Student: The target is the flagellar protein FliL from Negativicutes: MHVMNKNAAQTEHRDPGVFVKLGDPKEGLIVNVGGVNTGRYLKIGVVLELSPDSVGKDGKIAPANETKILDAVLQVLRAKKAEDFDPSKQGALKINIKEEVNKAFGKDCVYEVYITTFVLQ

The starting minibinder is: GFLEILKRLKERMGEPFDNQFRVMIEYVEEGQEDVADEMFSNVLYRIHNPEIREKLEREFAEALEEDERENQ

Predicted complex (target, then binder):
């Protein structure tokens, strides 16, 4: 299973991945940083590039899987301190998101993570 | 410019790329060309199938030439 799934998804990388915008199309995701009493909010745009076999033919994720993905991403973001959102650390953030989404899905489904905007207030 | 090139690629590459070019076009239209450029670079890097890669490279070269003529 493990070898066969990875080979199917990665070796046949013939089709482009599917871009999936998380949260609100315009506002992205909004999370409190350091707990609700801090008054600090992160507004972040996240797009996942998913393997085609992780989405339906219409390019949409089943609702249950969408919930798992969103929960995984929010868990990563809510666990971070303000310093972890420094632009120099976006690579580490992308890796954390990729790892948690793959863990929630139970397979290596994330080709790439794109951070499209972020504002820490 | 980049927007017109993406629109031509979306039309000519078809269904496998339609979602990706559509999203890139949306970001360019929102003023986020740097995001779209990152996505496009990854598309070019990740295509390993030689038939698909050759088609993408050909259509990109043609789109660049057409864009250059129209901006003369």
């Amino acid at each position: 299973m493990h070898v066969m799934n990875k080979n199917a998804a990665q070796t046949e990388h013939r089709d482009p991945g599917v871009f999936v915008k998380l949260g609100d199309p315009k506002e992205g995701l909004i999370v409190n940083v350091g707990g609700v009493n801090t008054g600090r909010y992160l507004k972040i745009g996240v797009v996942l590039e998913l393997s085609p076999d992780s989405v339906g033919k219409d390019g949409k994720i089943a609702p249950a899987n969408e919930t798992k993905i969103l929960d995984a991403v929010l868990q990563v973001l809510r666990a971070k301190k303000a310093e972890d959102f420094d632009p120099s650390k976006q690579g580490a953030l992308k890796i954390n998101i990729k790892e948690e989404v793959n863990k929630a899905f139970g397979k290596d489904c994330v080709y790439e993570v794109y951070i499209t905007t972020f504002v820490l207030q | 410019g980049f927007l017109e090139i993406l629109k031509r690629l979306k039309e000519r590459m078809g269904e496998p790329f339609d979602n990706q070019f559509r999203v890139m076009i949306e970001y360019v239209e929102e003023g986020q060309e740097d995001v779209a450029d990152e996505m496009f670079s990854n598309v070019l890097y990740r295509i390993h199938n030689p038939e698909i890669r050759e088609k993408l490279e050909r259509e990109f070269a043609e789109a660049l030439e057409e864009d250059e003529r129209e901006n003369q």

All structures and binding outcomes here are predictions, with no measurements behind them.

What happens when the binder takes Phe17Ile, Met39Trp and Arg46Tyr?

Tutor: Predicted binding is greatly reduced. In the starting design, Phe17 rests on target Pro16, Met39 lies against target Phe19, Val47 and Tyr114, and Arg46 forms salt bridges with target Glu49 and Glu112. The mutant cannot be placed reliably, so crowding by tryptophan and loss of charge pairing are only possible causes. The start remains the working design.

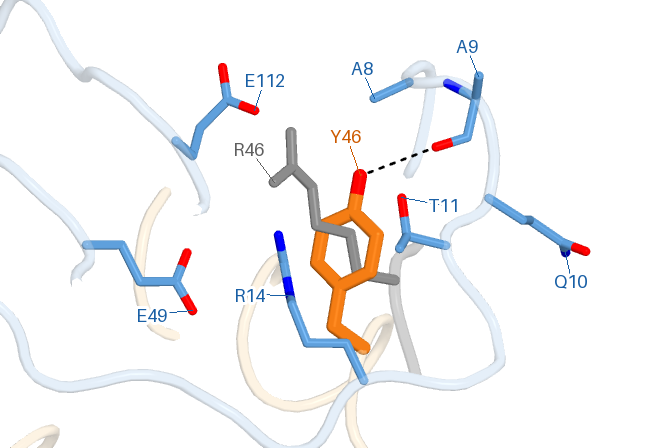
Arg46Tyr with target Arg14, Glu49 and Glu112, showing the old side chain in gray, the new in orange and target residues in blue. Each close-up shows one of several predicted models, with close polar atoms joined by dashes; a bond that most other predictions lack is treated as absent in the text.

Student: What about Gln20Phe, Tyr27Trp and Asn49Tyr?

Tutor: They are predicted to be very damaging. Binder Gln20 normally hydrogen-bonds to target Gly17 and Glu49, Tyr27 covers target Lys21, Val47 and Thr116, and Asn49 has no lasting partner. Larger rings may not fit, but no dependable structure shows this.

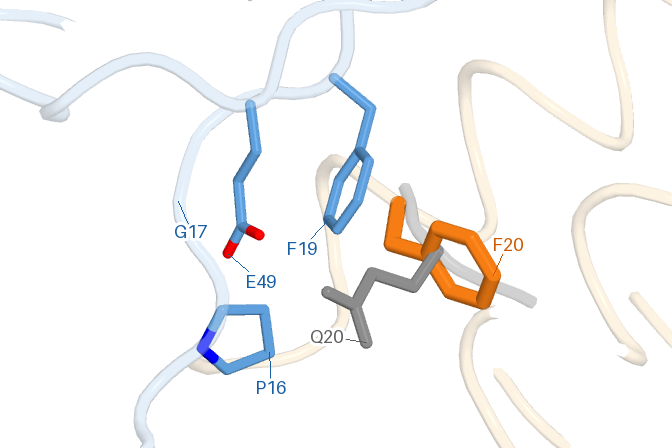
Gln20Phe with target Pro16, Gly17, Phe19 and Glu49.

Student: And Asn19Trp, Met24Leu and Val35Leu?

Tutor: Predicted binding is sharply reduced, and the binder's position becomes uncertain. Its Asn19 ordinarily hydrogen-bonds to the backbone of target Phe19, a strand contact that probably suits a small amide better than tryptophan. Met24 and Val35 touch target Phe19 and Thr116 respectively, so either leucine could also contribute.

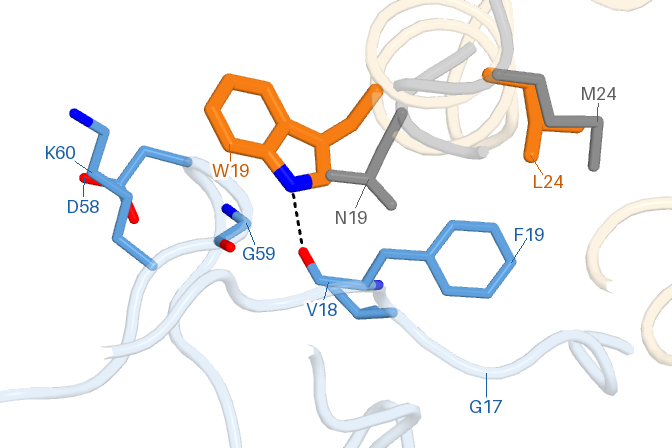
Asn19Trp and Met24Leu with target Gly17, Val18 and Phe19.

Student: How do Pro16Phe, Gln32Trp and Met39Asp fare?

Tutor: This set is predicted to be severely damaging, with no trustworthy pose. It replaces binder Pro16, which meets the target's own Pro16, and Gln32, which hydrogen-bonds to the backbone of target Thr116. Aspartate would also bring a charge into methionine's hydrophobic site, which is usually costly.

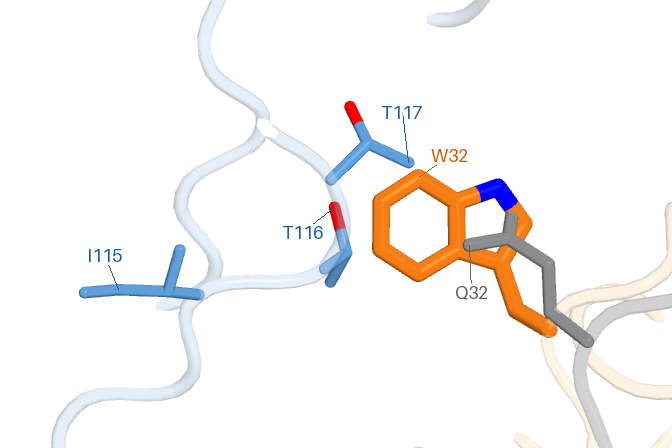
Gln32Trp, overlaid on the working design's pose, with target Ile115, Thr116 and Thr117.

Student: What of Gln20Pro, Ser41Gln and Leu44Tyr?

Tutor: Predicted binding is greatly improved, and this becomes the working design. Pro20 gives up glutamine's hydrogen bonds but stays against target Phe19. Tyr44 gains target Met4, and Gln41 grazes target Val3. Elsewhere, binder Val43 settles onto target Pro16 and Phe19, while binder Met24 leaves that ring. Better nonpolar packing may outweigh the lost bonds, though no single change can take the credit.

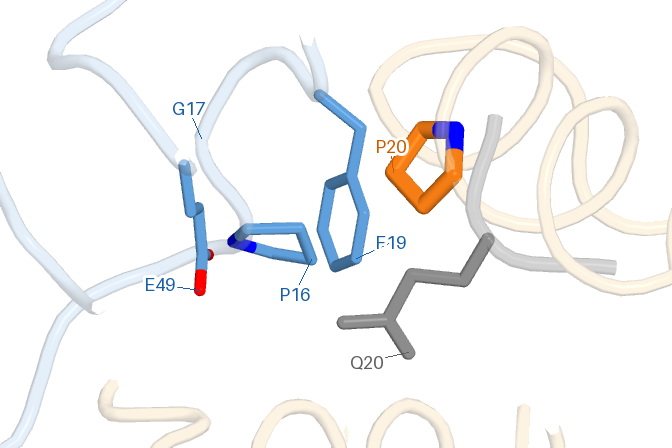
Gln20Pro with target Pro16, Gly17, Phe19 and Glu49.

Student: What do Pro16Ile, Tyr44Asn and Glu57Ile do?

Tutor: They are predicted to be damaging. Ile16 still meets target Pro16, but Tyr44's packing and Glu57's faint contact, both with target Met4, disappear. Losing that methionine may be the reason.

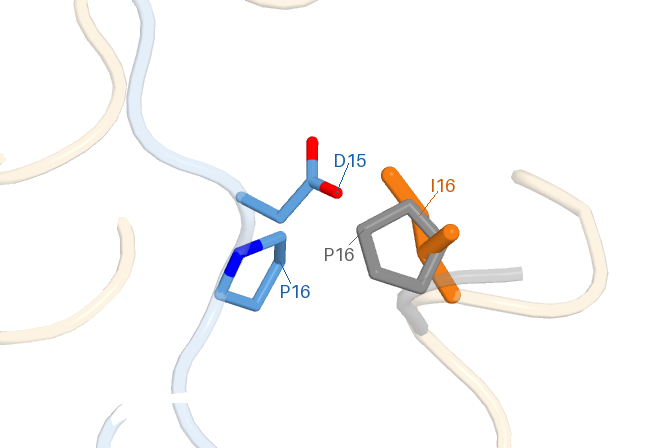
Pro16Ile with target Asp15 and Pro16.

Student: And Tyr27Arg, Glu38Pro and Phe40Leu?

Tutor: Predicted binding is much reduced. The binder sits differently, with Arg27 pairing with target Asp71 and Pro38 meeting target Leu74, while position 40 stays out of contact. Tyr27's packing is gone, as is Glu38's salt bridge to target Lys94. Proline may also distort the binder's third helix.

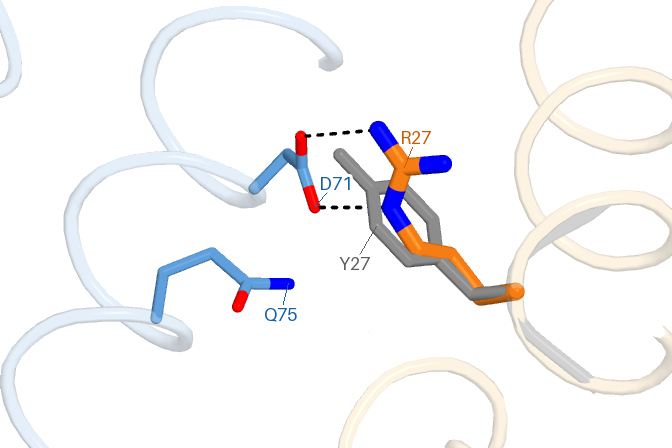
Tyr27Arg with target Asp71 and Gln75, the earlier binder overlaid on the mutant's pose.

Student: How about Val23Ala, Glu38Gly and Phe40Trp?

Tutor: The combination is predicted to be highly damaging. Ala23 still reaches target Phe19, and Trp40 finds no steady partner. Gly38 loses the bridge to target Lys94 and most of the contact with target Tyr114, and binder Glu26 parts from target Lys21. The missing charge pairs plausibly matter.

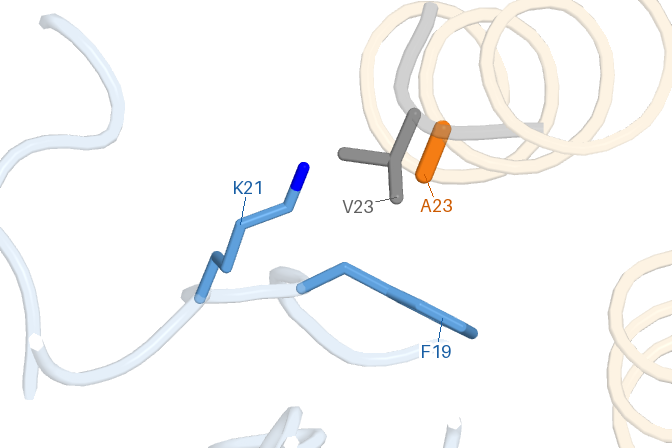
Val23Ala with target Phe19 and Lys21.

Student: What follows from Phe17Leu, Tyr45Gly and Asp67Trp?

Tutor: They are predicted to be tolerated, with binding about unchanged, and are not carried forward. Leu17 takes over the contact with target Pro16, and position 67 stays off the interface. Tyr45's packing on target Asn5 and backbone hydrogen bond to target His13 give way to glancing contacts, which suggests they are dispensable.

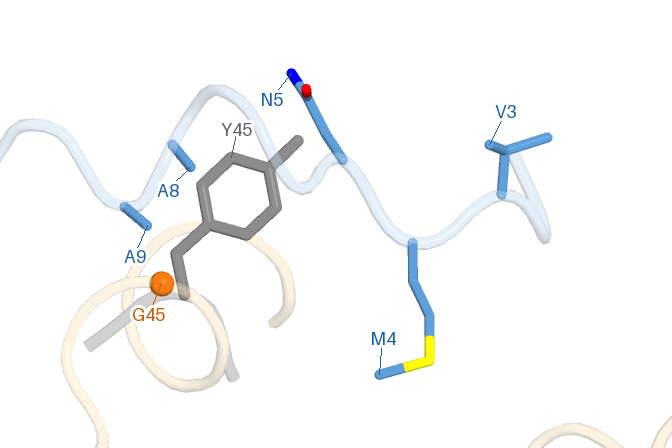
Tyr45Gly with target Asn5, Ala8 and Ala9.

Student: And Phe40Tyr, Tyr45Ile and Ala61Phe?

Tutor: Here predicted binding is reduced. Ile45 only brushes target His13, but the glycine mutant tolerates a similar loss. Binder positions 40 and 61 have no steady target partner before or after, so the contacts leave this unexplained.

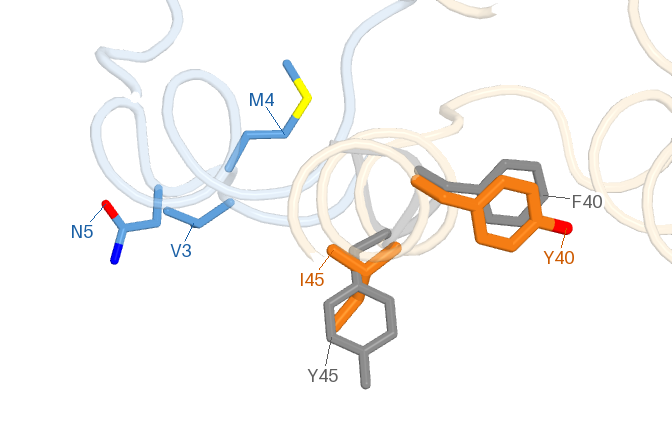
Tyr45Ile and Phe40Tyr with target Val3, Met4 and Asn5.

Student: What about Ile47Leu, Phe60Tyr and Leu64Glu?

Tutor: This mutant is predicted to be advantageous and becomes the working design. Where Ile47 skims target His13, Arg14 and Asp15, Leu47 sits against target Pro16. Tyr60 loses phenylalanine's contact with target His2, and position 64 remains off the interface. Leucine's shape may suit the proline ring better, although that change is not tested alone.

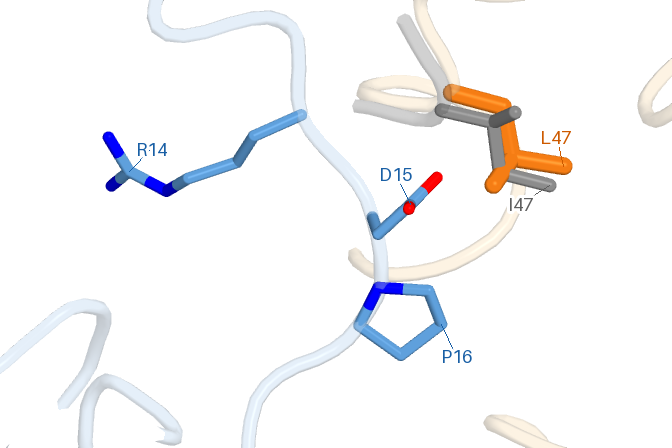
Ile47Leu with target Arg14, Asp15 and Pro16.

Student: How do Phe17Met, Glu38Arg and Arg46Met compare?

Tutor: Predicted binding is strongly reduced, and the binder shifts. Met17 keeps target Pro16. Arg38 hydrogen-bonds to the backbone of target Ile115, but cannot pair with the positive target Lys94 as glutamate does. Arg46, in the working design, shares a backbone hydrogen bond with target Arg14 despite their like charges, whereas Met46 hardly reaches it. Either loss could matter.

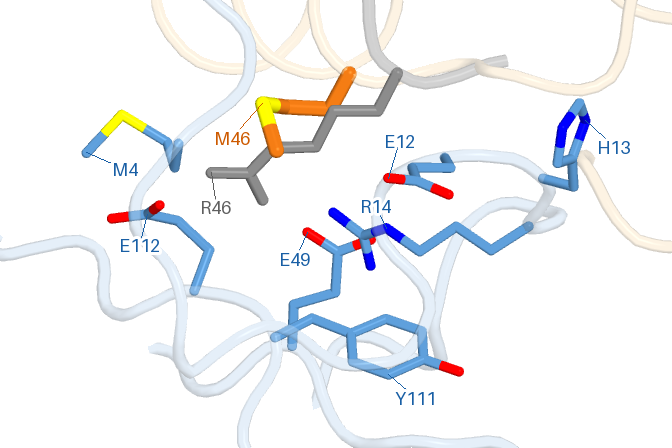
Arg46Met with target Arg14, Glu49 and Glu112.

Student: And Phe17Ile, Glu26Lys and Glu38Asn?

Tutor: Together they are predicted to be very damaging. Ile17 retains target Pro16, but the salt bridges to target Lys21 and Lys94 vanish. Binder Pro16 and Asn19 also lose packing on target Pro16 and Phe19 respectively. This again suggests that the target's lysines favor acidic partners.

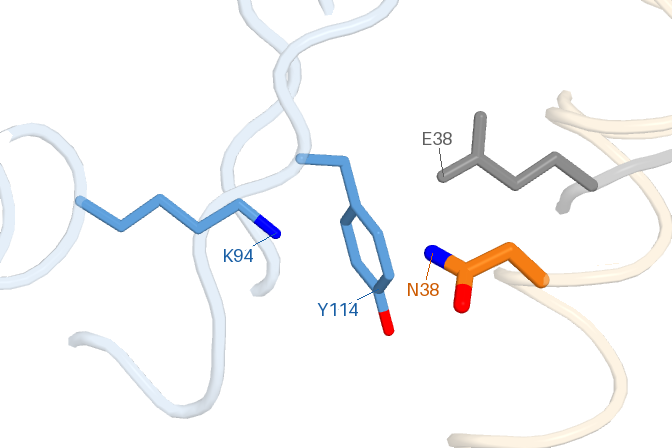
Glu38Asn with target Lys94 and Tyr114.

Student: What happens with Asn19Met, Glu26Val and Glu30Ala?

Tutor: Predicted binding is heavily reduced, and no reliable complex emerges. Methionine cannot reproduce Asn19's hydrogen bonding, and valine cannot form a salt bridge with target Lys21. These seem likelier causes than losing binder Glu30, which has no stable target contact.

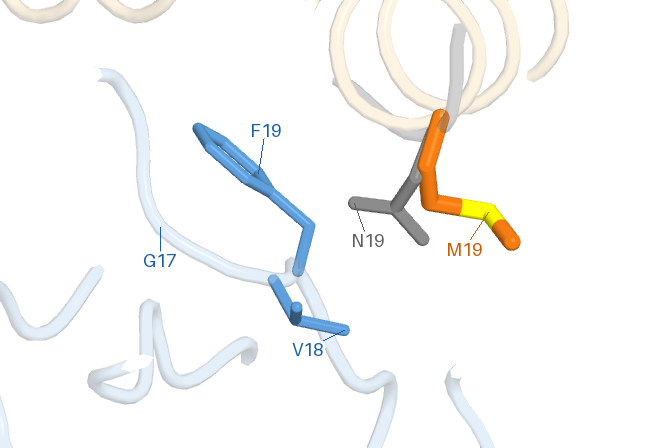
Asn19Met, overlaid on the working design's pose, with target Gly17, Val18 and Phe19.

Student: What of Pro16Gln, Gln32Glu and Met39Tyr?

Tutor: They are predicted to be severely damaging, leaving the pose unresolved. Binder Pro16 normally lies on target Asp15 and Pro16. Glutamate lacks the donor that Gln32 may offer target Thr116, and tyrosine may be too rigid for the site that flexible Met39 fills.

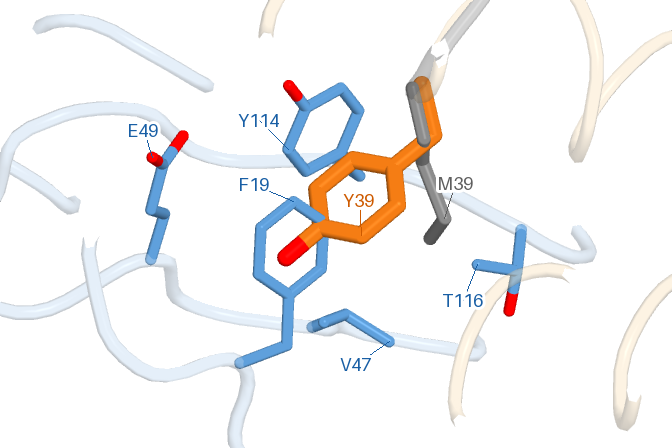
Met39Tyr, overlaid on the working design's pose, with target Phe19, Val47 and Tyr114.

Student: And Asn19Trp, Val23Tyr and Gln32Thr?

Tutor: Predicted binding is reduced by a wide margin. Tyr23 keeps target Phe19, but Trp19 leaves that strand to graze target Asp58 and Gly59, and Thr32 loses the hydrogen bond to target Thr116. As the binder shifts, its Asn42 and Val43 lose packing on target Tyr114 and Phe19 respectively. The added bulk may push it out of place.

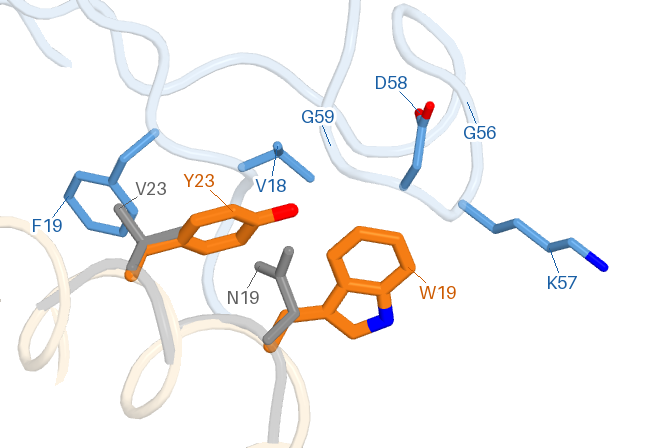
Asn19Trp and Val23Tyr with target Val18, Phe19, Asp58 and Gly59, the earlier binder overlaid on the mutant's pose.

Student: How about Phe17Leu, Gln32Thr and Arg46Lys?

Tutor: This mutant is predicted to be strongly damaging. Leu17 keeps target Pro16, Lys46 keeps the backbone bond to target Arg14 and adds a bridge to target Glu112, and binder Val23 gains target Val47. Thr32 touches target Thr116 without hydrogen-bonding to it. That loss is a candidate, but the contacts hardly explain so large a drop.

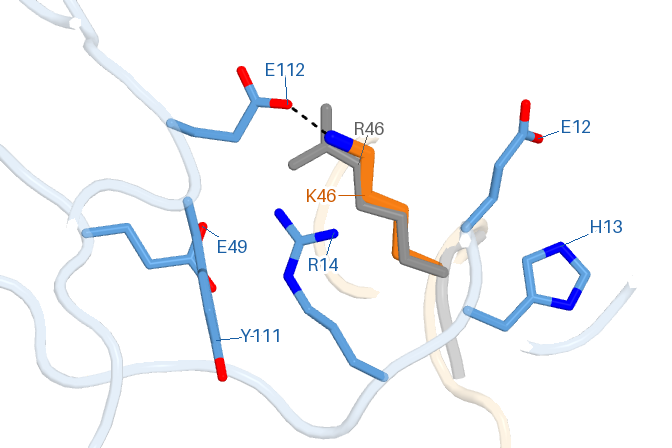
Arg46Lys with target Arg14, Glu49 and Glu112.

Student: Which design is best overall?

Tutor: The one carrying Gln20Pro, Ser41Gln, Leu44Tyr, Ile47Leu, Phe60Tyr and Leu64Glu, with a confidently modelled interface and predicted binding greatly improved over the start: GFLEILKRLKERMGEPFDNPFRVMIEYVEEGQEDVADEMFQNVYYRLHNPEIREKLEREYAEAEEEDERENQ

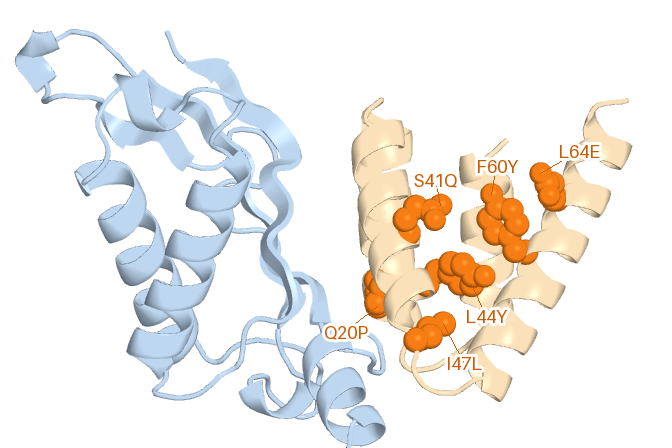
The final complex, with the target pale blue, the binder pale orange and side chains that differ from the start as orange spheres.

Student: What does this target want from a binder?

Tutor: The predictions favor nonpolar packing on target Phe19 from binder Pro20, Val23, Met39 and Val43, and on target Pro16 from binder Pro16, Phe17, Val43 and Leu47. Binder Tyr27 and Val35 extend this cover to target Thr116.

Around it, they favor acids at binder positions 26 and 38, facing target Lys21 and Lys94. They also favor amides at 19, 32 and 42, hydrogen-bonding to the backbones of target Phe19 and Thr116 and to target Tyr114.

They argue against removing those acids, replacing binder Asn19, Gln32 or Arg46, or putting a large ring or a charge in place of Met39. Because the changes always come in groups, each preference remains an inference.